Substitutions in a minibinder against TsaE

The target is the bacterial tRNA threonylcarbamoyladenosine biosynthesis protein TsaE.

Target sequence: MTASEVYETASPEATEALGEALSKGFKSGDVIALIGELGAGKTCFVRGAAKGIGAVSRVKSPSFTLVNIYEGGKFALYHLDLYRLSNADEFYNAGLEEYVYARGVCVIEWADKVPALLKDCGVVIRFTHSGEKERVITVERRDE

Starting binder sequence: SLLDRAEALGAELQDFADWPENLTKRIIRRLKDSLEAMSPGAGEARRITAFLIRVFEAILKEVRKFKAGVQEFRRMLAEIRQ

Modelled complex:
Amino acid sequence: MTASEVYETASPEATEALGEALSKGFKSGDVIALIGELGAGKTCFVRGAAKGIGAVSRVKSPSFTLVNIYEGGKFALYHLDLYRLSNADEFYNAGLEEYVYARGVCVIEWADKVPALLKDCGVVIRFTHSGEKERVITVERRDE
Amino acid sequence: SLLDRAEALGAELQDFADWPENLTKRIIRRLKDSLEAMSPGAGEARRITAFLIRVFEAILKEVRKFKAGVQEFRRMLAEIRQ
Repeated sequence: MTASEVYETASPEATEALGEALSKGFKSGDVIALIGELGAGKTCFVRGAAKGIGAVSRVKSPSFTLVNIYEGGKFALYHLDLYRLSNADEFYNAGLEEYVYARGVCVIEWADKVPALLKDCGVVIRFTHSGEKERVITVERRDE
Repeated sequence: SLLDRAEALGAELQDFADWPENLTKRIIRRLKDSLEAMSPGAGEARRITAFLIRVFEAILKEVRKFKAGVQEFRRMLAEIRQ
């Protein structure tokens, strides 16, 4: 069962504001996939989401440069950016799966690099261009 | 104040309920996907997987009962605050 919501944004600032607004509904244990081309607004969205949960600090994992940890808010927000991942095995060999199971919210850019991981994502957010600055952002929830 | 502390506790309990609910749902999803991928000839493995699904579904039911209690607690605190 899925539910889908569609948003349109006209700027990176609007995409960030959307991330802030939508993060108010995030719940601990959520695993959220962000799918879209480079420059589609995924990182802007994450910055907004971190703000919306009230995060006060961001720390890169000392062991995994693909991971940013936002702390001090309602819960931890784990931001995984898999853009530079060579293959799915690298994800598992690096132990990145621990963040998927961690208490808090896990937001994963380029989650389709690890197809099995998409099956764990209860929320999938797709970013598409609808113009030069315009984006269509589709939020799909699997447990609604 | 006492109400402030109670509301903070309610928020912590909500987080504590949300996480295992989401985790349990993901485990059930993985088990169901695995069962669907198994060959018909893997009878014992299929039975074990089906049993585990039932176990985790029972766990999810209990987690949801706890979560409902936390939500009721938080609703009552909001009424007092009002």

All structures and binding changes here are computed predictions, not laboratory measurements.

1. Problem: What does R26F, in the binder's first helix, do to binding? Solution: Predicted binding becomes weaker, so the starting design remains the running best. Binder Arg26 hydrogen-bonds to the backbone of target Gly29 and Val100 and rests against Val31 and Asp120. A phenyl ring cannot form those bonds, which may be why the variant has no reliable placement on the target.

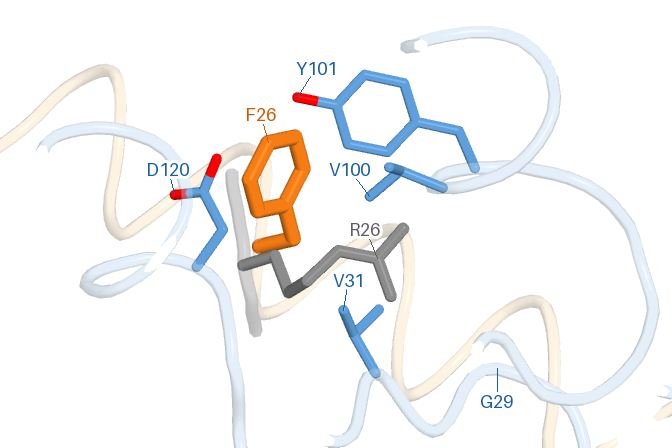
R26F near target Gly29, Val31, Val100 and Asp120, with the old side chain gray, the new one orange and target residues blue. Throughout, dashed lines are the polar contacts of just the one model drawn; the text counts only contacts that most of the models share.

2. Problem: Give me a call on R26F together with D33N: keep, cut, or indifferent? Solution: Keep; predicted binding improves greatly, and this becomes the running best. Binder Phe26 trades arginine's hydrogen bonds for packing against target Val31, Val100, Tyr101 and Asp120, a largely nonpolar patch. Binder Asp33 only grazes target Lys119, whereas Asn33 hydrogen-bonds to that residue's backbone and to target Asp120. Since R26F alone loses, D33N makes the difference, plausibly by replacing a negative charge near target Asp120 with a hydrogen-bond donor. Whether the ring adds anything is not isolated.

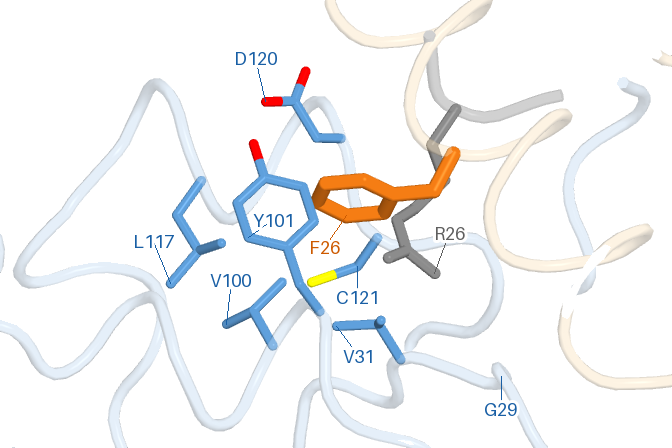
R26F among target Val31, Val100, Tyr101 and Asp120.

3. Problem: Is the variant with L23M, A45Q and F56R a poorer binder than the running best? Solution: Yes, it is predicted to be far poorer and is dropped. Binder Leu23 lies against target Tyr101, while binder Ala45 and Phe56, in the second helix, make no consistent target contact. The variant yields no dependable complex, and the old contacts do not reveal which substitution is responsible.

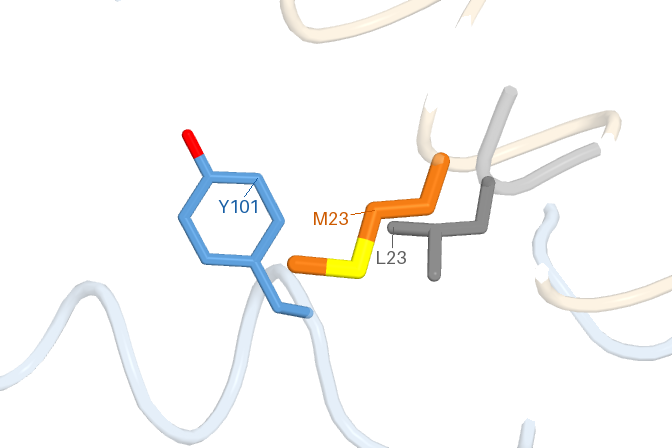
L23M beside target Tyr101.

4. Problem: How does the variant with F16E, F26H and I27L compare with the running best in affinity? Solution: Its predicted affinity falls far short, and it is set aside. Binder Phe16 and Ile27 only brush target Arg103 and Tyr101, respectively, whereas binder Phe26 covers the nonpolar patch. The more polar histidine may suit that patch badly, but the variant's position is uncertain and the three effects cannot be separated.

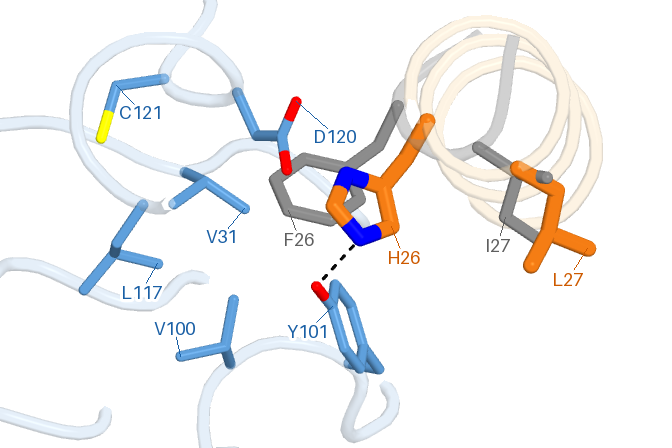
F26H and I27L near target Val31, Val100, Tyr101 and Asp120.

5. Problem: What consequence does P20A have for binding? Solution: Modelled binding becomes stronger, and P20A joins the running best. Neither proline nor alanine at binder position 20 steadily touches the target. Proline lacks the backbone hydrogen used in helical bonding, so alanine may steady the first helix. Nearby, binder Asp15 regains a salt bridge with target Arg103 that was lost in trial 2, while binder Trp19 loses its packing with target Ala102.

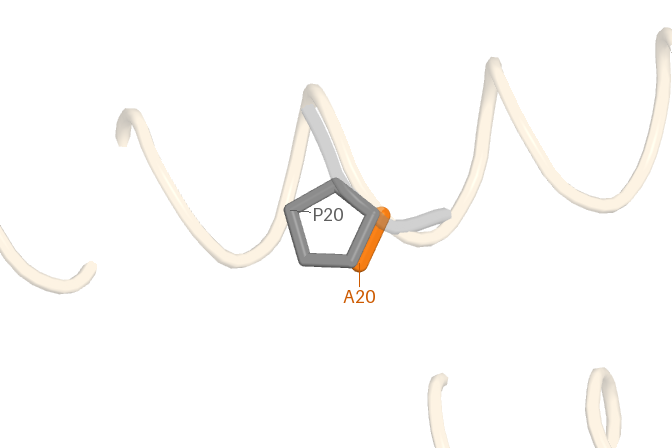
P20A, with no target residue close enough to be drawn.

6. Problem: What is the call on D15E, K25L and K67R: keep, cut, or indifferent? Solution: Indifferent; computed binding is about flat, and the running best stands. Binder Glu15 preserves the salt bridge to target Arg103 and adds a hydrogen bond to target Ser28. Binder Leu25 gains contact with target Glu144, and binder Arg67, like the lysine before it, puts a positive charge near target Lys27. The added contacts bring no evident net benefit.

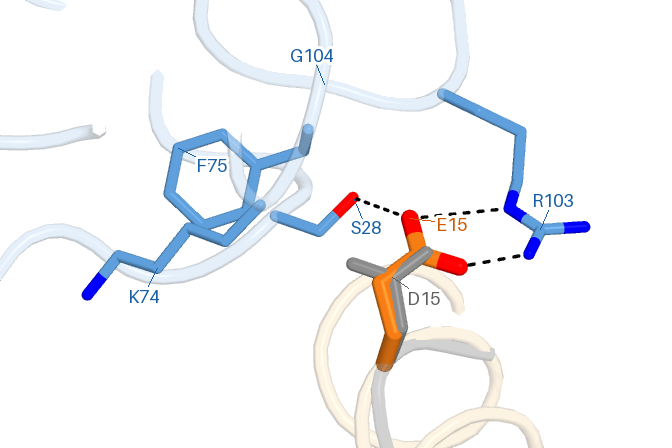
D15E near target Ser28, Lys74, Phe75 and Arg103.

7. Problem: Do E12P, N22F and R30E make a poorer binder than the running best? Solution: Yes, a much poorer one by prediction, so none is retained. Binder Glu12 hardly reaches target Arg103, but binder Asn22 hydrogen-bonds to target Asp30 and the Ser28 backbone, and binder Arg30 forms salt bridges with target Glu97 and Asp120. The variant cannot be placed with confidence. A proline in the helix, lost hydrogen bonds and a reversed charge could each contribute.

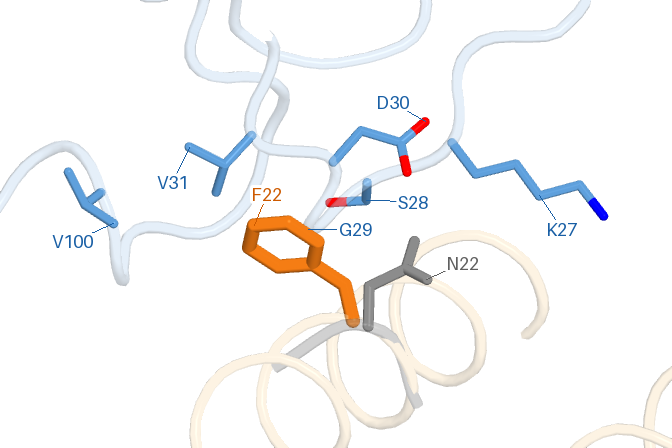
N22F, laid onto the earlier design's pose, near target Ser28, Gly29 and Asp30.

8. Problem: Where does the variant with E12D, F16R and R29N stand against the running best? Solution: It falls far below in expected affinity and is discarded. Binder Asp12 gains a salt bridge to target Arg103, but binder Arg16 brings a like charge against that same residue, where phenylalanine had packed. Binder Asn29 bonds to the backbone of target Lys119 and Asp120, yet lacks arginine's charge and its packing against Asp120. Repulsion at one site, lost attraction at the other, or both may outweigh the new bonds.

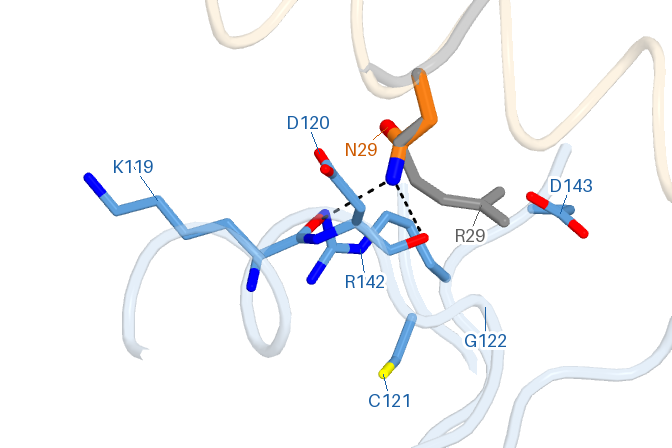
R29N near target Lys119, Asp120 and Arg142.

9. Problem: How does R30V affect binding to the target? Solution: Binding is predicted to weaken, so arginine stays. Binder Arg30 pairs with target Glu97 and Asp120 and hydrogen-bonds to target Tyr101. The short, uncharged valine keeps only the packing against Asp120. Losing those polar links probably explains the decline, which a new salt bridge from binder Glu36 to target Lys119 does not offset.

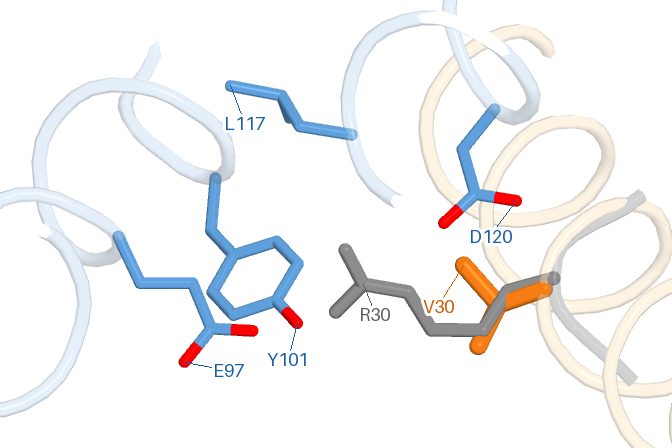
R30V beside target Glu97, Tyr101 and Asp120.

10. Problem: Keep, cut, or indifferent: which applies to W19L, L23R and F26T together? Solution: Cut; modelled binding worsens sharply. Binder Leu19 still touches target Ser28 and Arg103 but lacks tryptophan's hydrogen bonds to the backbone of target Ser28 and Tyr101. Binder Thr26 reaches only target Tyr101, and binder Asn33 loses its hydrogen bonds. Binder Arg23 adds bonds to the backbone of target Gly29, Tyr101 and Ala102, apparently too little to make up for two large aromatic side chains.

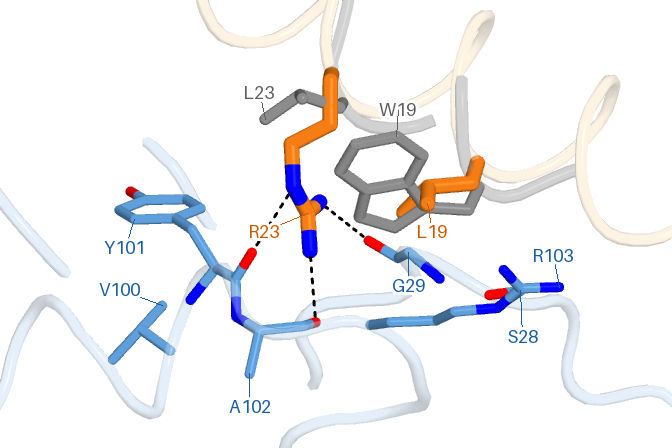
W19L and L23R near target Ser28, Gly29, Tyr101, Ala102 and Arg103.

11. Problem: Is the variant with N22Y and N33K a poorer binder than the running best? Solution: Yes, it is computed to be far poorer and goes no further. Binder Tyr22 gives up asparagine's bonds to target Ser28 and Asp30 and reaches target Val31 and Val100. Binder Phe26 loses both of those valine contacts, suggesting that the rings compete for space. Binder Lys33, meanwhile, exchanges asparagine's hydrogen bonds for a positive charge near target Lys119, which is likely repulsive.

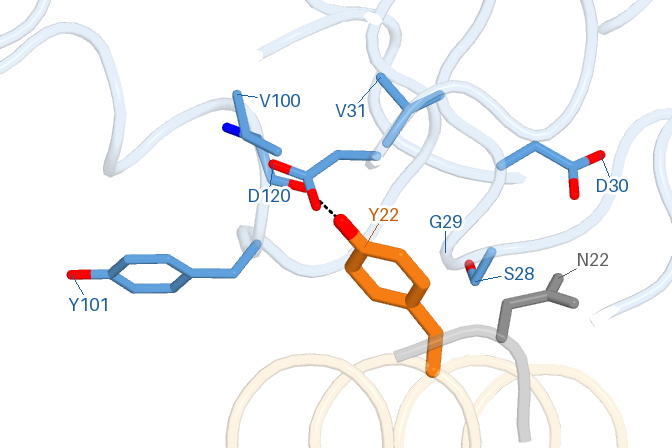
N22Y among target Ser28, Asp30, Val31, Val100 and Tyr101.

12. Problem: I would like to know how the variant with D18F, N22D and F26L compares with the running best. Solution: It falls far short in predicted affinity and is not kept. Binder Asp18 lies against target Lys27, and phenylalanine removes the complementary charge. Binder Asp22 would face the like-charged target Asp30, and binder Leu26 offers the nonpolar patch less surface than a ring. These remain possibilities, since no trustworthy complex emerges.

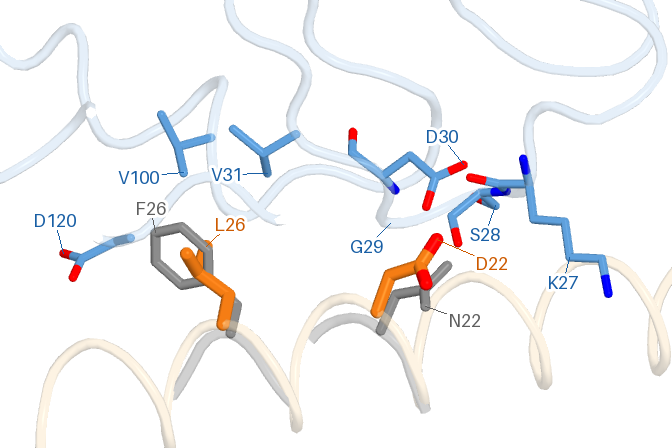
F26L and N22D, laid onto the earlier design's pose, near target Ser28, Asp30, Val31 and Val100.

13. Problem: What consequence does R30E alone have for binding? Solution: Predicted binding becomes much weaker, and the running best is unchanged. Glutamate would put a negative charge where binder Arg30 bridges target Glu97 and Asp120, and the variant finds no convincing position. The loss exceeds that with valine, which suggests repulsion on top of the missing salt bridges. This substitution could by itself account for trial 7.

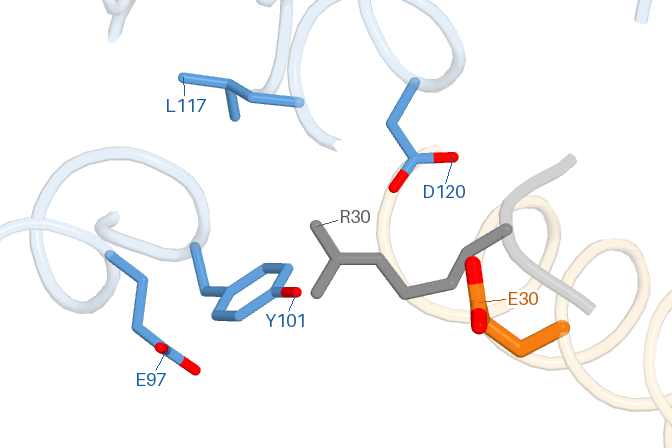
R30E beside target Glu97, Tyr101 and Asp120.

14. Problem: Give me a call on R29E: keep, cut, or indifferent? Solution: Cut; expected binding worsens greatly. Binder Arg29 lies along target Asp120 and hydrogen-bonds to its backbone. With glutamate there, the arrangement of the complex is uncertain. As at the neighboring binder position 30, an acidic side chain is probably repelled by this acidic part of the target.

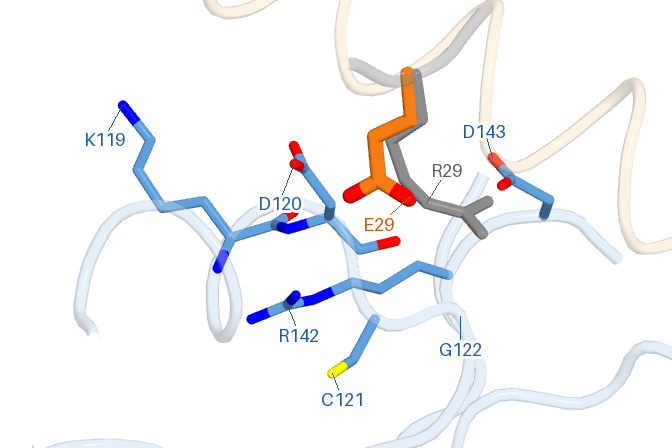
R29E, laid onto the earlier design's pose, near target Lys119, Asp120 and Arg142.

15. Problem: Do L23M, F56R and E57D give a poorer binder than the running best? Solution: No, the variant is predicted to bind better and becomes the running best. Binder Met23 keeps leucine's contact with target Tyr101 and extends to target Gly29, which binder Trp19 now also touches. Binder Arg56 gains contact with the oppositely charged target Glu144, while binder position 57 still has no steady partner. Either new side-chain contact may help, but neither is isolated. L23M and F56R also appear in trial 3, so the contrast presumably comes from omitting A45Q, adding E57D or having P20A in place.

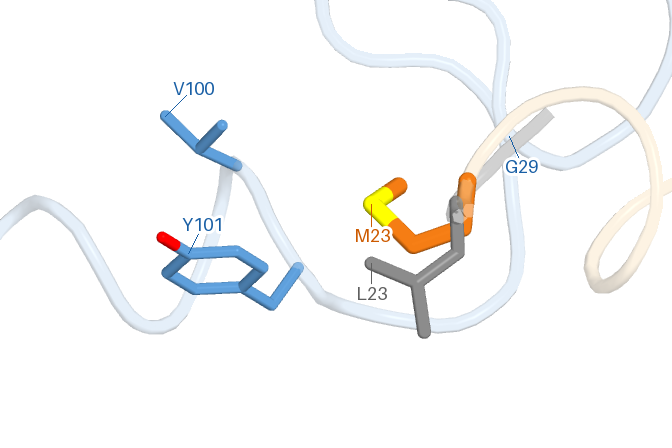
L23M near target Gly29, Val100 and Tyr101.

16. Problem: How does the R30F variant compare with the running best in affinity? Solution: Its modelled affinity falls short, so arginine is retained. Like valine, binder Phe30 touches target Asp120 but forms neither the salt bridges to target Glu97 and Asp120 nor the hydrogen bond to target Tyr101. Bulk seems unable to replace charge and hydrogen bonding here.

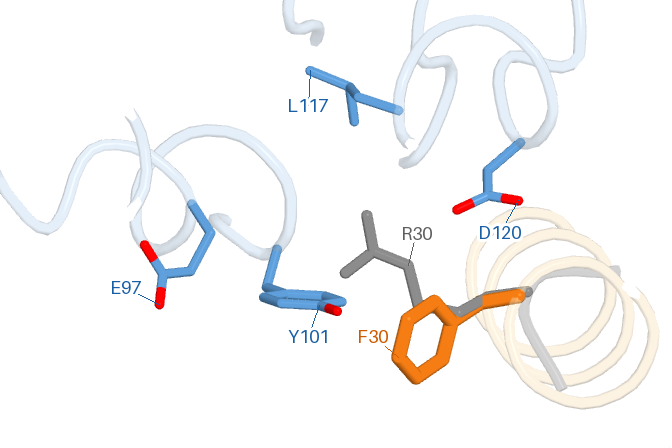
R30F beside target Glu97, Tyr101, Leu117 and Asp120.

17. Problem: What do N22R, F26M and L60F together do to binding? Solution: Computed binding becomes far weaker, and the running best stays. Arginine may be too long to reproduce the bonds of binder Asn22 with target Ser28 and Asp30, and methionine may cover the nonpolar patch less well than binder Phe26. Binder Leu60 has no regular target contact. Without a reliable structure for the complex, the cause stays open.

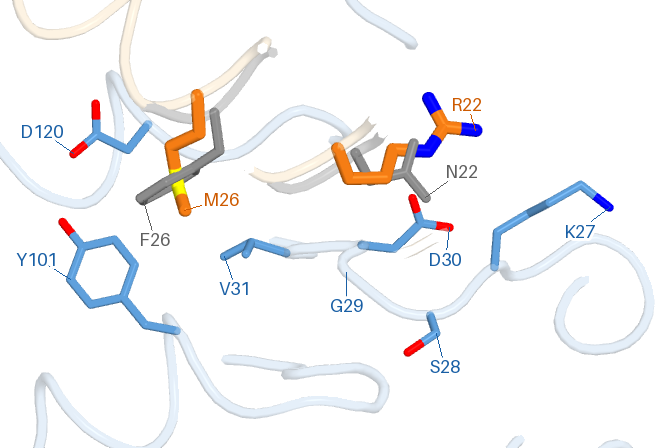
F26M and N22R near target Ser28, Asp30, Val31 and Tyr101.

The overall best design comes from trial 15. It carries P20A, L23M, R26F, D33N, F56R and E57D, has a confidently modelled interface, and is predicted to bind far better than the starting design.

Final binder sequence: SLLDRAEALGAELQDFADWAENMTKFIIRRLKNSLEAMSPGAGEARRITAFLIRVRDAILKEVRKFKAGVQEFRRMLAEIRQ

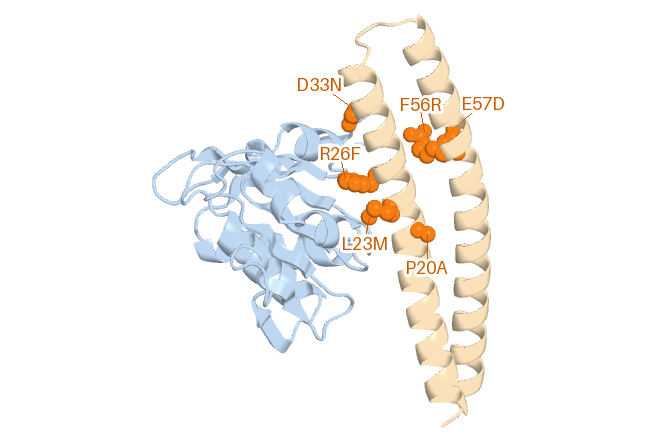
The whole final complex, with the target pale blue, the binder pale orange and side chains that differ from the start as orange spheres.

The predictions favor a binder whose first helix carries the interface. The clearest evidence concerns the acidic region around target Glu97 and Asp120, which favors arginine at binder positions 29 and 30 and a neutral hydrogen-bonding asparagine at 33. Alanine is preferred to proline at binder position 20, probably for the sake of the helix.

Less firmly, because the support comes from combined substitutions, they favor binder Phe26 over target Val31, Val100 and Tyr101, provided binder Asn33 accompanies it. They also favor the large aromatic Trp19, the small polar Asn22 and the flexible nonpolar Met23 on the binder, set around target Ser28, Gly29 and Asp30. At the edge, binder Glu12, Asp15 and Phe16 offer target Arg103 opposite charges and a ring to lie against.

The changes to avoid in the binder are an acid at 29 or 30 and a nonpolar side chain at 30. Positive charge at 16 or 33, bulky or acidic replacements at 22, and smaller side chains at 19 or 26 also deserve caution, since each appears only in variants predicted to bind far worse.